# Nanobody variants against a winged helix DNA-binding domain-containing protein

Target, a winged helix DNA-binding domain-containing protein: MSEDGFDLIIHAPNRLKICALLDSVERAEFGVVQERLGVSASVLSKHVGVLMDAGYVRQDKAVRDTRQRVWLLLTSAGREAYRGHVAALHEIVAQASEPAVGGGDA

Starting nanobody, numbered sequentially along the chain: QLQLQESGPGLVKPSETLSLTCTVSGGSVSSSGYLNSWIRQPPGKGLEWIGHILGAEFPHYNPSLENRVTISVDTSKNQFSLKLSSVTAADTAVYYCARLAFYEDSSEPRVYRGQGTLVTVSS

Computed backbone of the complex, before any changes:
């Protein structure tokens, strides 16, 4: 594609994982995302905050069975940005001019 | 010394499933900051991305192939794999596994790619 989809907000291991998880579901509880990423609540909250400030993730709070639950969702803009970023990464991989034979420099 | 080696059958019959494995040496297949990818080059054409898997459970596939492709990880063998179902002659290509390394917020991702393996789909 001619548009530059490479997105530095998404291009971080934890934020890429958050976007990938949320792209695969309609929504996910904060605790479920935390367990799947294997990070502390404070680390997850920091990255979610960055994604929310960018408009890529929304946080919904709802009471169910007298408990407040926090749900994370990828917004339309976030899904589009994530898909554009992934396409940019795939272009980088496809445009690599050297077939790498790793280990030659040992 | 990160190394990637493709393995699998070089000849597959039409309508069957193409199955390839990439063995990773010198690093963990599940390492954070890597995308484990499959790409292919049909004869006389450019490289085409098939898909990737981030970690062991976050796959993303080329929309033109997504109904036929599965990428998975076997951490016990330090491998990731490609299955492409219902193949036709159009799927004949040199298949490469690749890992894209991104070092946190670096804008200089590094690509490691195997030597490739030719898979021919022939009746």
């Amino acid at each position: 594609m001619s548009e530059d989809g490479f997105d530095l907000i998404i291009h971080a291991p934890n934020r890429l994982k958050i976007c990938a998880l949320l792209d695969s579901v309609e929504r996910a509880e904060f605790g479920v995302v935390q367990e799947r990423l294997g990070v502390s609540a404070s680390v997850l909250s920091k990255h979610v905050g960055v994604l929310m400030d960018a408009g890529y993730v929304r946080q919904d709070k709802a009471v169910r069975d007298t408990r407040q639950r926090v749900w994370l969702l990828l917004t339309s803009a976030g899904r589009e940005a994530y898909r554009g970023h992934v396409a940019a990464l795939h272009e980088i991989v496809a445009q690599a001019s050297e077939p790498a034979v790793g280990g030659g420099d040992a | 010394q990160l190394q990637l080696q493709e393995s699998g059958p070089g000849l597959v019959k039409p309508s069957e499933t193409l199955s390839l494995t990439c063995t990773v040496s010198g690093g963990s297949v599940s390492s954070s900051g890597y995308l484990n990818s499959w790409i292919r080059q049909p004869p006389g054409k450019g490289l085409e991305w098939i898909g990737h898997i981030l970690g062991a459970e976050f796959p993303h596939y080329n929309p033109s192939l997504e109904n036929r492709v599965t990428i998975s990880v076997d951490t016990s063998k330090n491998q990731f794999s490609l299955k492409l179902s219902s193949v036709t002659a159009a799927d004949t290509a040199v298949y490469y596994c690749a890992r894209l390394a991104f070092y946190e917020d670096s804008s200089e991702p590094r690509v490691y790619r195997g030597q490739g393996t030719l898979v021919t789909v022939s009746s």

All structures here, and all verdicts on binding, are computed rather than measured.

## 1. L35R and F102L

With L35R and F102L, predicted affinity falls far below that of the starting design, which remains the incumbent. Originally, L35 in the binder's CDR1 rests on target L89, and F102 in CDR3 lies against target H11, P13 and L16. The variant cannot be placed reliably. A charge beside target L89 is a plausible cause, but the two mutations are not separated.

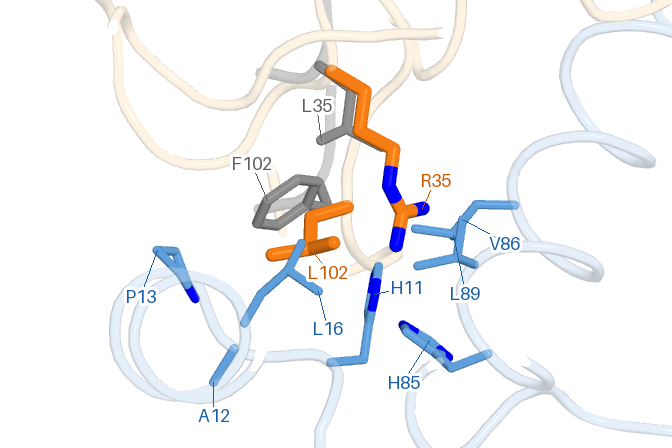
L35R and F102L laid onto the earlier pose, with old side chains gray, new ones orange, and target residues including H11, P13, L16 and L89 blue. Dashes in these pictures mark polar contacts in a single prediction; some don't hold up in repeat predictions, and the text doesn't count them.

## 2. A98L and Y112W

A98L with Y112W comes out far behind in the prediction. In the incumbent's CDR3, A98 only grazes target V93, and Y112 has no lasting contact. Both side chains grow, so crowding is possible, but the variant yields no trustworthy complex in which to check.

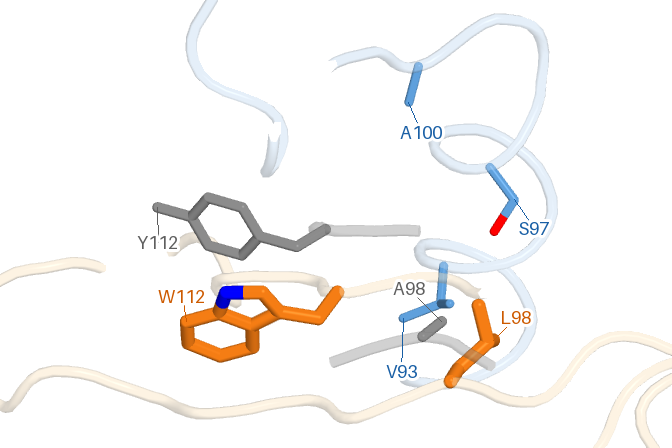
A98L and Y112W with target V93, S97 and A100.

## 3. H60W and Y112I

Computed binding goes down with H60W and Y112I. Binder H60, in CDR2, sits against target V86, while binder Y112 holds no steady contact. Tryptophan may be too large for the space by V86, though the variant's placement is too uncertain to show this.

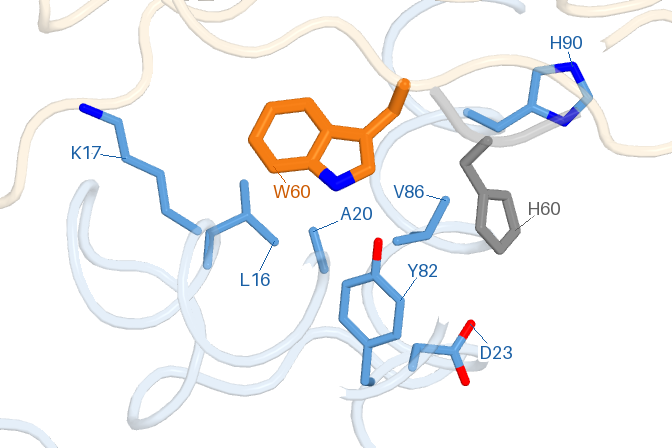
H60W with target residues including Y82, V86 and H90.

## 4. L54H and L100D

Predicted affinity is much lower for L54H with L100D. In the incumbent, CDR2 residue L54 meets target L16 and K17, and CDR3 residue L100 covers target L89, I92 and V93. No dependable pose emerges. Both mutations put polar groups where leucine lay on a helix, which probably costs hydrophobic packing.

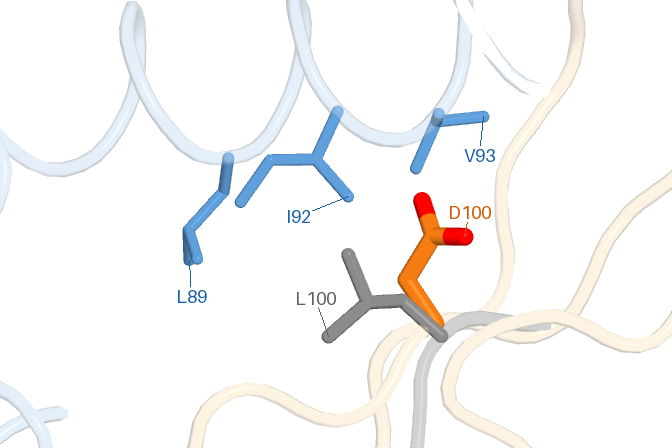
L100D laid onto the earlier pose, with target L89, I92 and V93.

## 5. L54F and V111L

L54F and V111L send computed binding sharply down. Binder L54 starts against target L16 and K17, and binder V111 against target V93 and A96; their replacements cannot be located with confidence. Both stay hydrophobic but gain bulk, suggesting that at least one site has little room to spare.

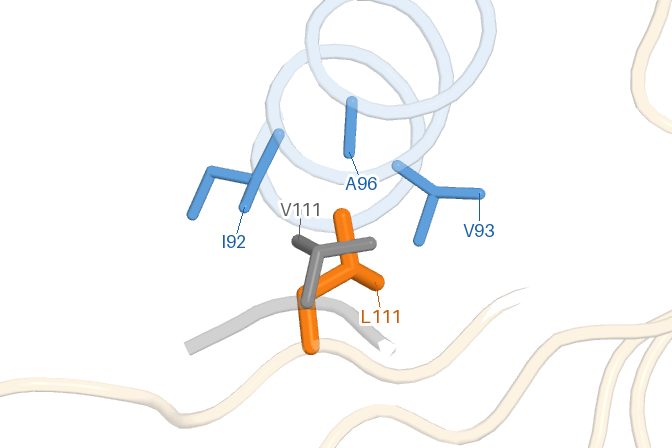
V111L with target I92, V93 and A96.

## 6. F102I

F102I alone raises predicted affinity, and this variant becomes the incumbent. Binder I102 keeps the phenylalanine's contacts with target H11, P13 and L16 and adds A12. An aromatic ring is evidently unnecessary here. The smaller, β-branched side chain seems to fit better where the target's loop runs into a helix.

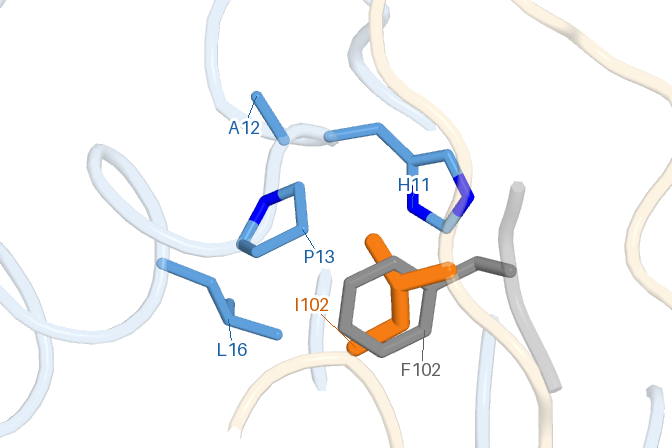
F102I with target H11, A12, P13 and L16.

## 7. Y103I and D105G

Y103I with D105G comes out ahead in the prediction, and both are carried forward. Before and after, binder position 103 only brushes target H11, and position 105 brushes target L8 and H11. The new contact is farther along CDR3, where S107 settles against target F6. Glycine's flexibility may let the loop adjust, but neither mutation can be credited alone.

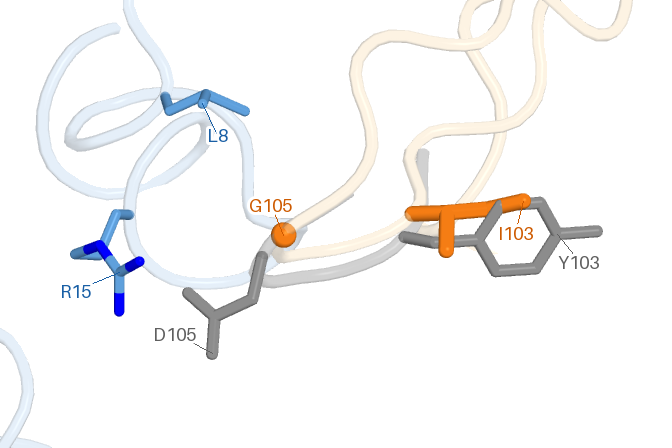
Y103I and D105G with target L8 and R15.

## 8. S37G and E104M

Predicted affinity falls with S37G and E104M. Binder E104 lies against target A12 and forms a salt bridge with target R15. Methionine keeps the A12 contact but has no charge to pair with arginine. That loss is the likelier cause, although binder G37 also gives up serine's faint contact with target V93.

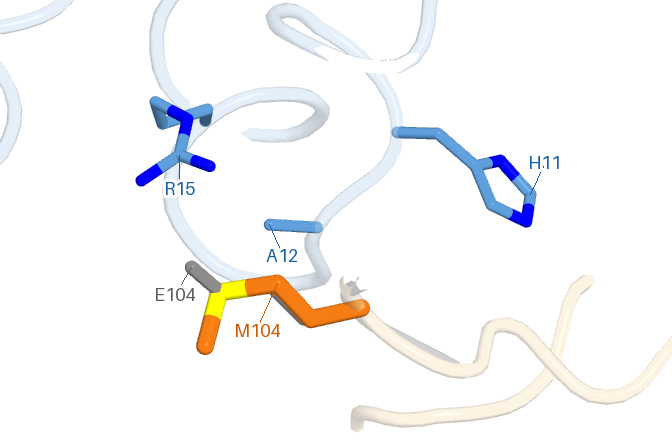
E104M with target H11, A12 and R15.

## 9. S37F and H60L

S37F and H60L leave computed binding about level, so the incumbent stays. Binder F37 lies against target H90 and V93, where serine only skimmed V93, and binder L60 meets target V86 as histidine did. Meanwhile, binder L35 trades target L89 for L16. The added packing may be offset by this rearrangement.

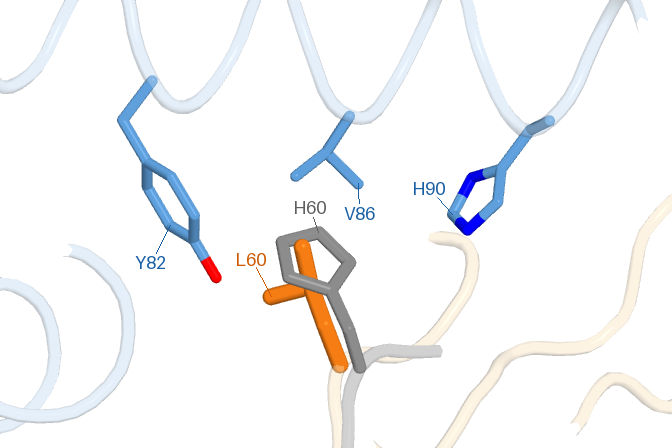
H60L with target Y82, V86 and H90.

## 10. S32D and I103P

The variant carrying S32D and I103P comes out behind in the prediction. Binder D32 retains serine's contact with target K17 and adds a salt bridge to it, while P103, like isoleucine, hardly reaches target H11. Elsewhere, binder E104 loses both target A12 and its salt bridge with R15, and binder S107 leaves target F6. Proline may reshape CDR3 at a cost that the new charge pair cannot repay.

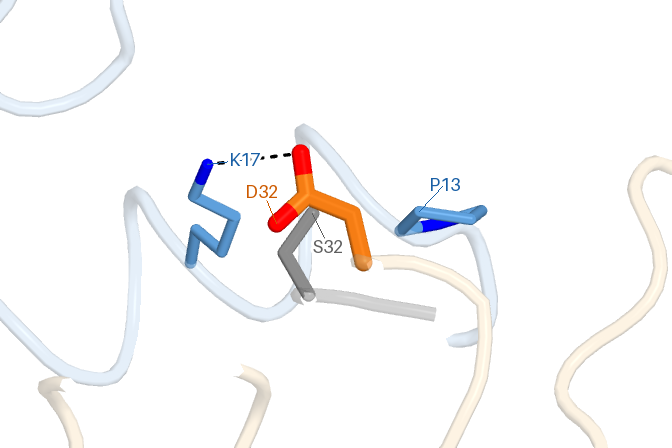
S32D with target P13 and K17.

## 11. I102L and S107P

With I102L and S107P, predicted affinity is lower. Binder L102 holds target P13 and L16 but lets go of H11 and A12. Binder P107 only skims target F6 and L8, whereas serine sat against F6. Leucine and isoleucine are the same size, so branching appears to matter at 102, though either mutation could explain the drop.

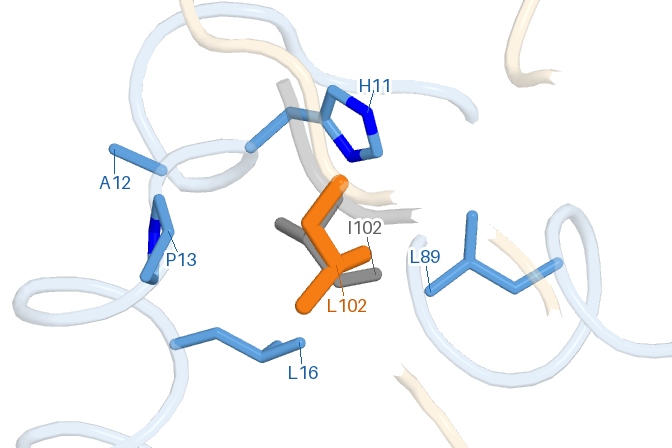
I102L with target H11, A12, P13, L16 and L89.

## 12. I103S and G105D

Computed binding goes down for I103S with G105D. Binder position 103 still grazes target H11, and the restored aspartate loses glycine's light contact with target L8 and H11. Binder P109 replaces S107 against target F6, and binder L100 gains packing with target I92. These mixed shifts do not clearly explain the result.

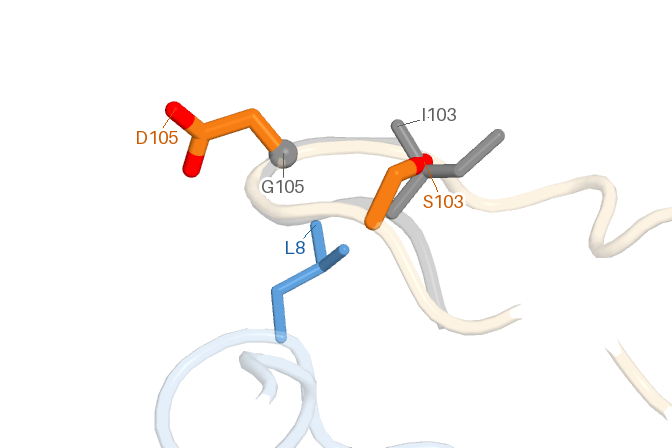
I103S and G105D with target L8.

## 13. V29I and S106T

Predicted affinity rises with V29I and S106T, giving a new incumbent. Binder position 29 has no steady target contact in either form, and T106 stays, like serine, at the fringe of target F6, L8 and H11. Binder P109 takes over target F6 from S107. The same exchange accompanies a decline in variant 12, so the contacts leave this gain unexplained.

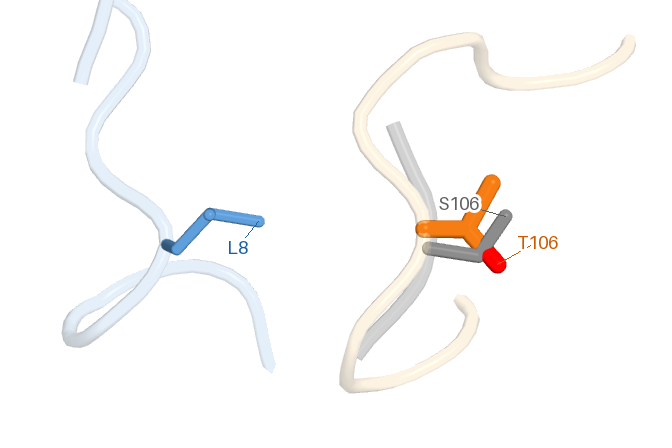
S106T with target L8.

## 14. L100D

L100D on its own makes predicted affinity fall steeply. The binder's leucine spans target L89, I92 and V93, whereas aspartate keeps only V93. The likely penalty is lost hydrophobic packing together with a carboxylate stranded on a nonpolar helix face. This mutation could by itself account for much of the decline in variant 4.

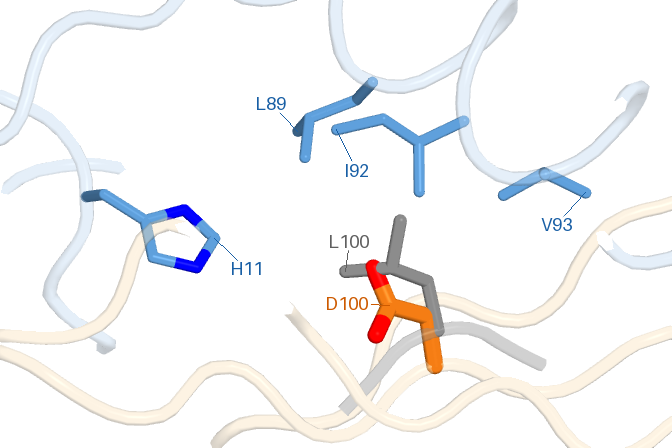
L100D with target H11, L89, I92 and V93.

## 15. L100I and G105Y

L100I with G105Y lands far behind the incumbent in the prediction. Binder I100 keeps target L89 and V93 but misses I92. Binder Y105 grazes only target H11, where glycine also grazed L8. Leucine's shape may matter at 100, or the loop may favor glycine at 105; this pair cannot distinguish the two.

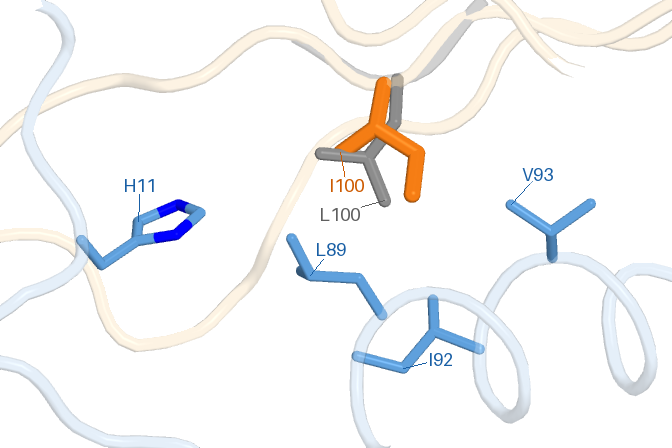
L100I with target H11, L89, I92 and V93.

## 16. S31G and I102L

For S31G with I102L, computed binding goes down by a wide margin. Binder position 31 makes no stable target contact either way. Binder L102 again keeps target P13 and L16 while losing H11 and A12, and target F6 passes from binder P109 back to S107. The repeat of variant 11's losses supports a preference for isoleucine, although I102L is never tested alone and glycine could loosen CDR1.

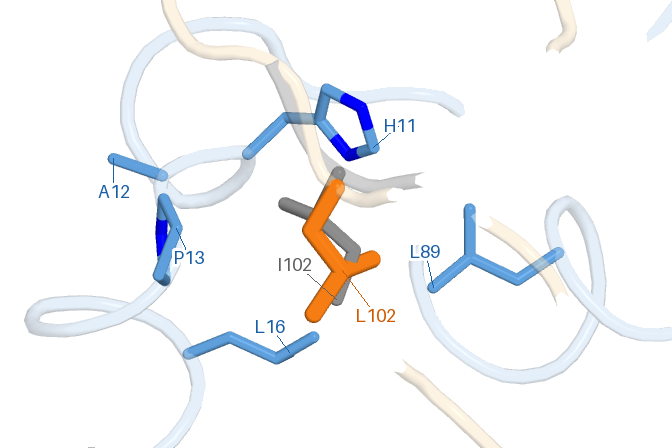
I102L with target H11, A12, P13, L16 and L89.

## The final design

The best design is variant 13, which carries V29I, F102I, Y103I, D105G and S106T. Its predicted affinity is far higher than the starting nanobody's, and its interface is modelled with confidence.

Final sequence: QLQLQESGPGLVKPSETLSLTCTVSGGSISSSGYLNSWIRQPPGKGLEWIGHILGAEFPHYNPSLENRVTISVDTSKNQFSLKLSSVTAADTAVYYCARLAIIEGTSEPRVYRGQGTLVTVSS

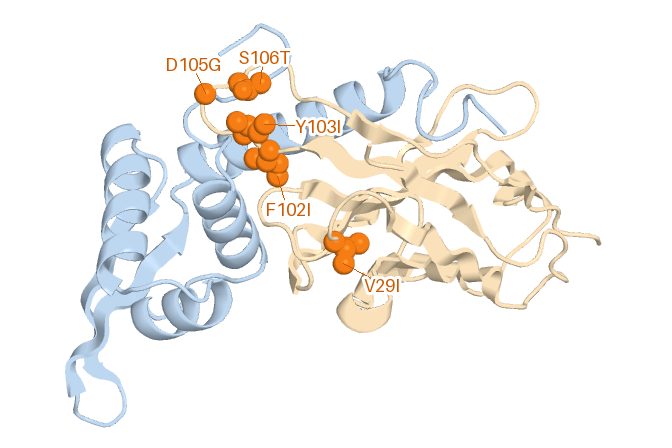
The final complex, with the target pale blue, the binder pale orange, and side chains that differ from the start as orange spheres.

## What this target wants from a binder

The predictions favor closely fitted aliphatic side chains in CDR3. Binder L100 covers target L89, I92 and V93, flanked by P109 on target F6 and I92 and by V111 on target V93 and A96. At binder position 102, isoleucine is the favored partner for target H11, A12, P13 and L16. Positions 100 and 102 have the clearest evidence, because each is tested by a single mutation.

In CDR2, the modelled interface uses leucine at 54 against target L16 and K17, and an aromatic F58 against target K17, A20 and L21. The binder's framework adds L47 on target A94 and W49 on target H90.

Polar contacts complete the site. The binder's acidic E57 and E104 pair with target R36 and R15, respectively. Binder H52 hydrogen-bonds to target H90, and binder R113 to the backbone of target A96. Of these, only E104 is varied.

The predictions argue most directly against aspartate at binder position 100. With less certainty, since the mutations come in pairs, they disfavor arginine at 35, losing the acid at 104, leucine at 102, proline at 103, and enlarging 54 and 111 together. They favor keeping I103 with G105 and I29 with T106, binder residues that make little or no contact and may act through loop shape.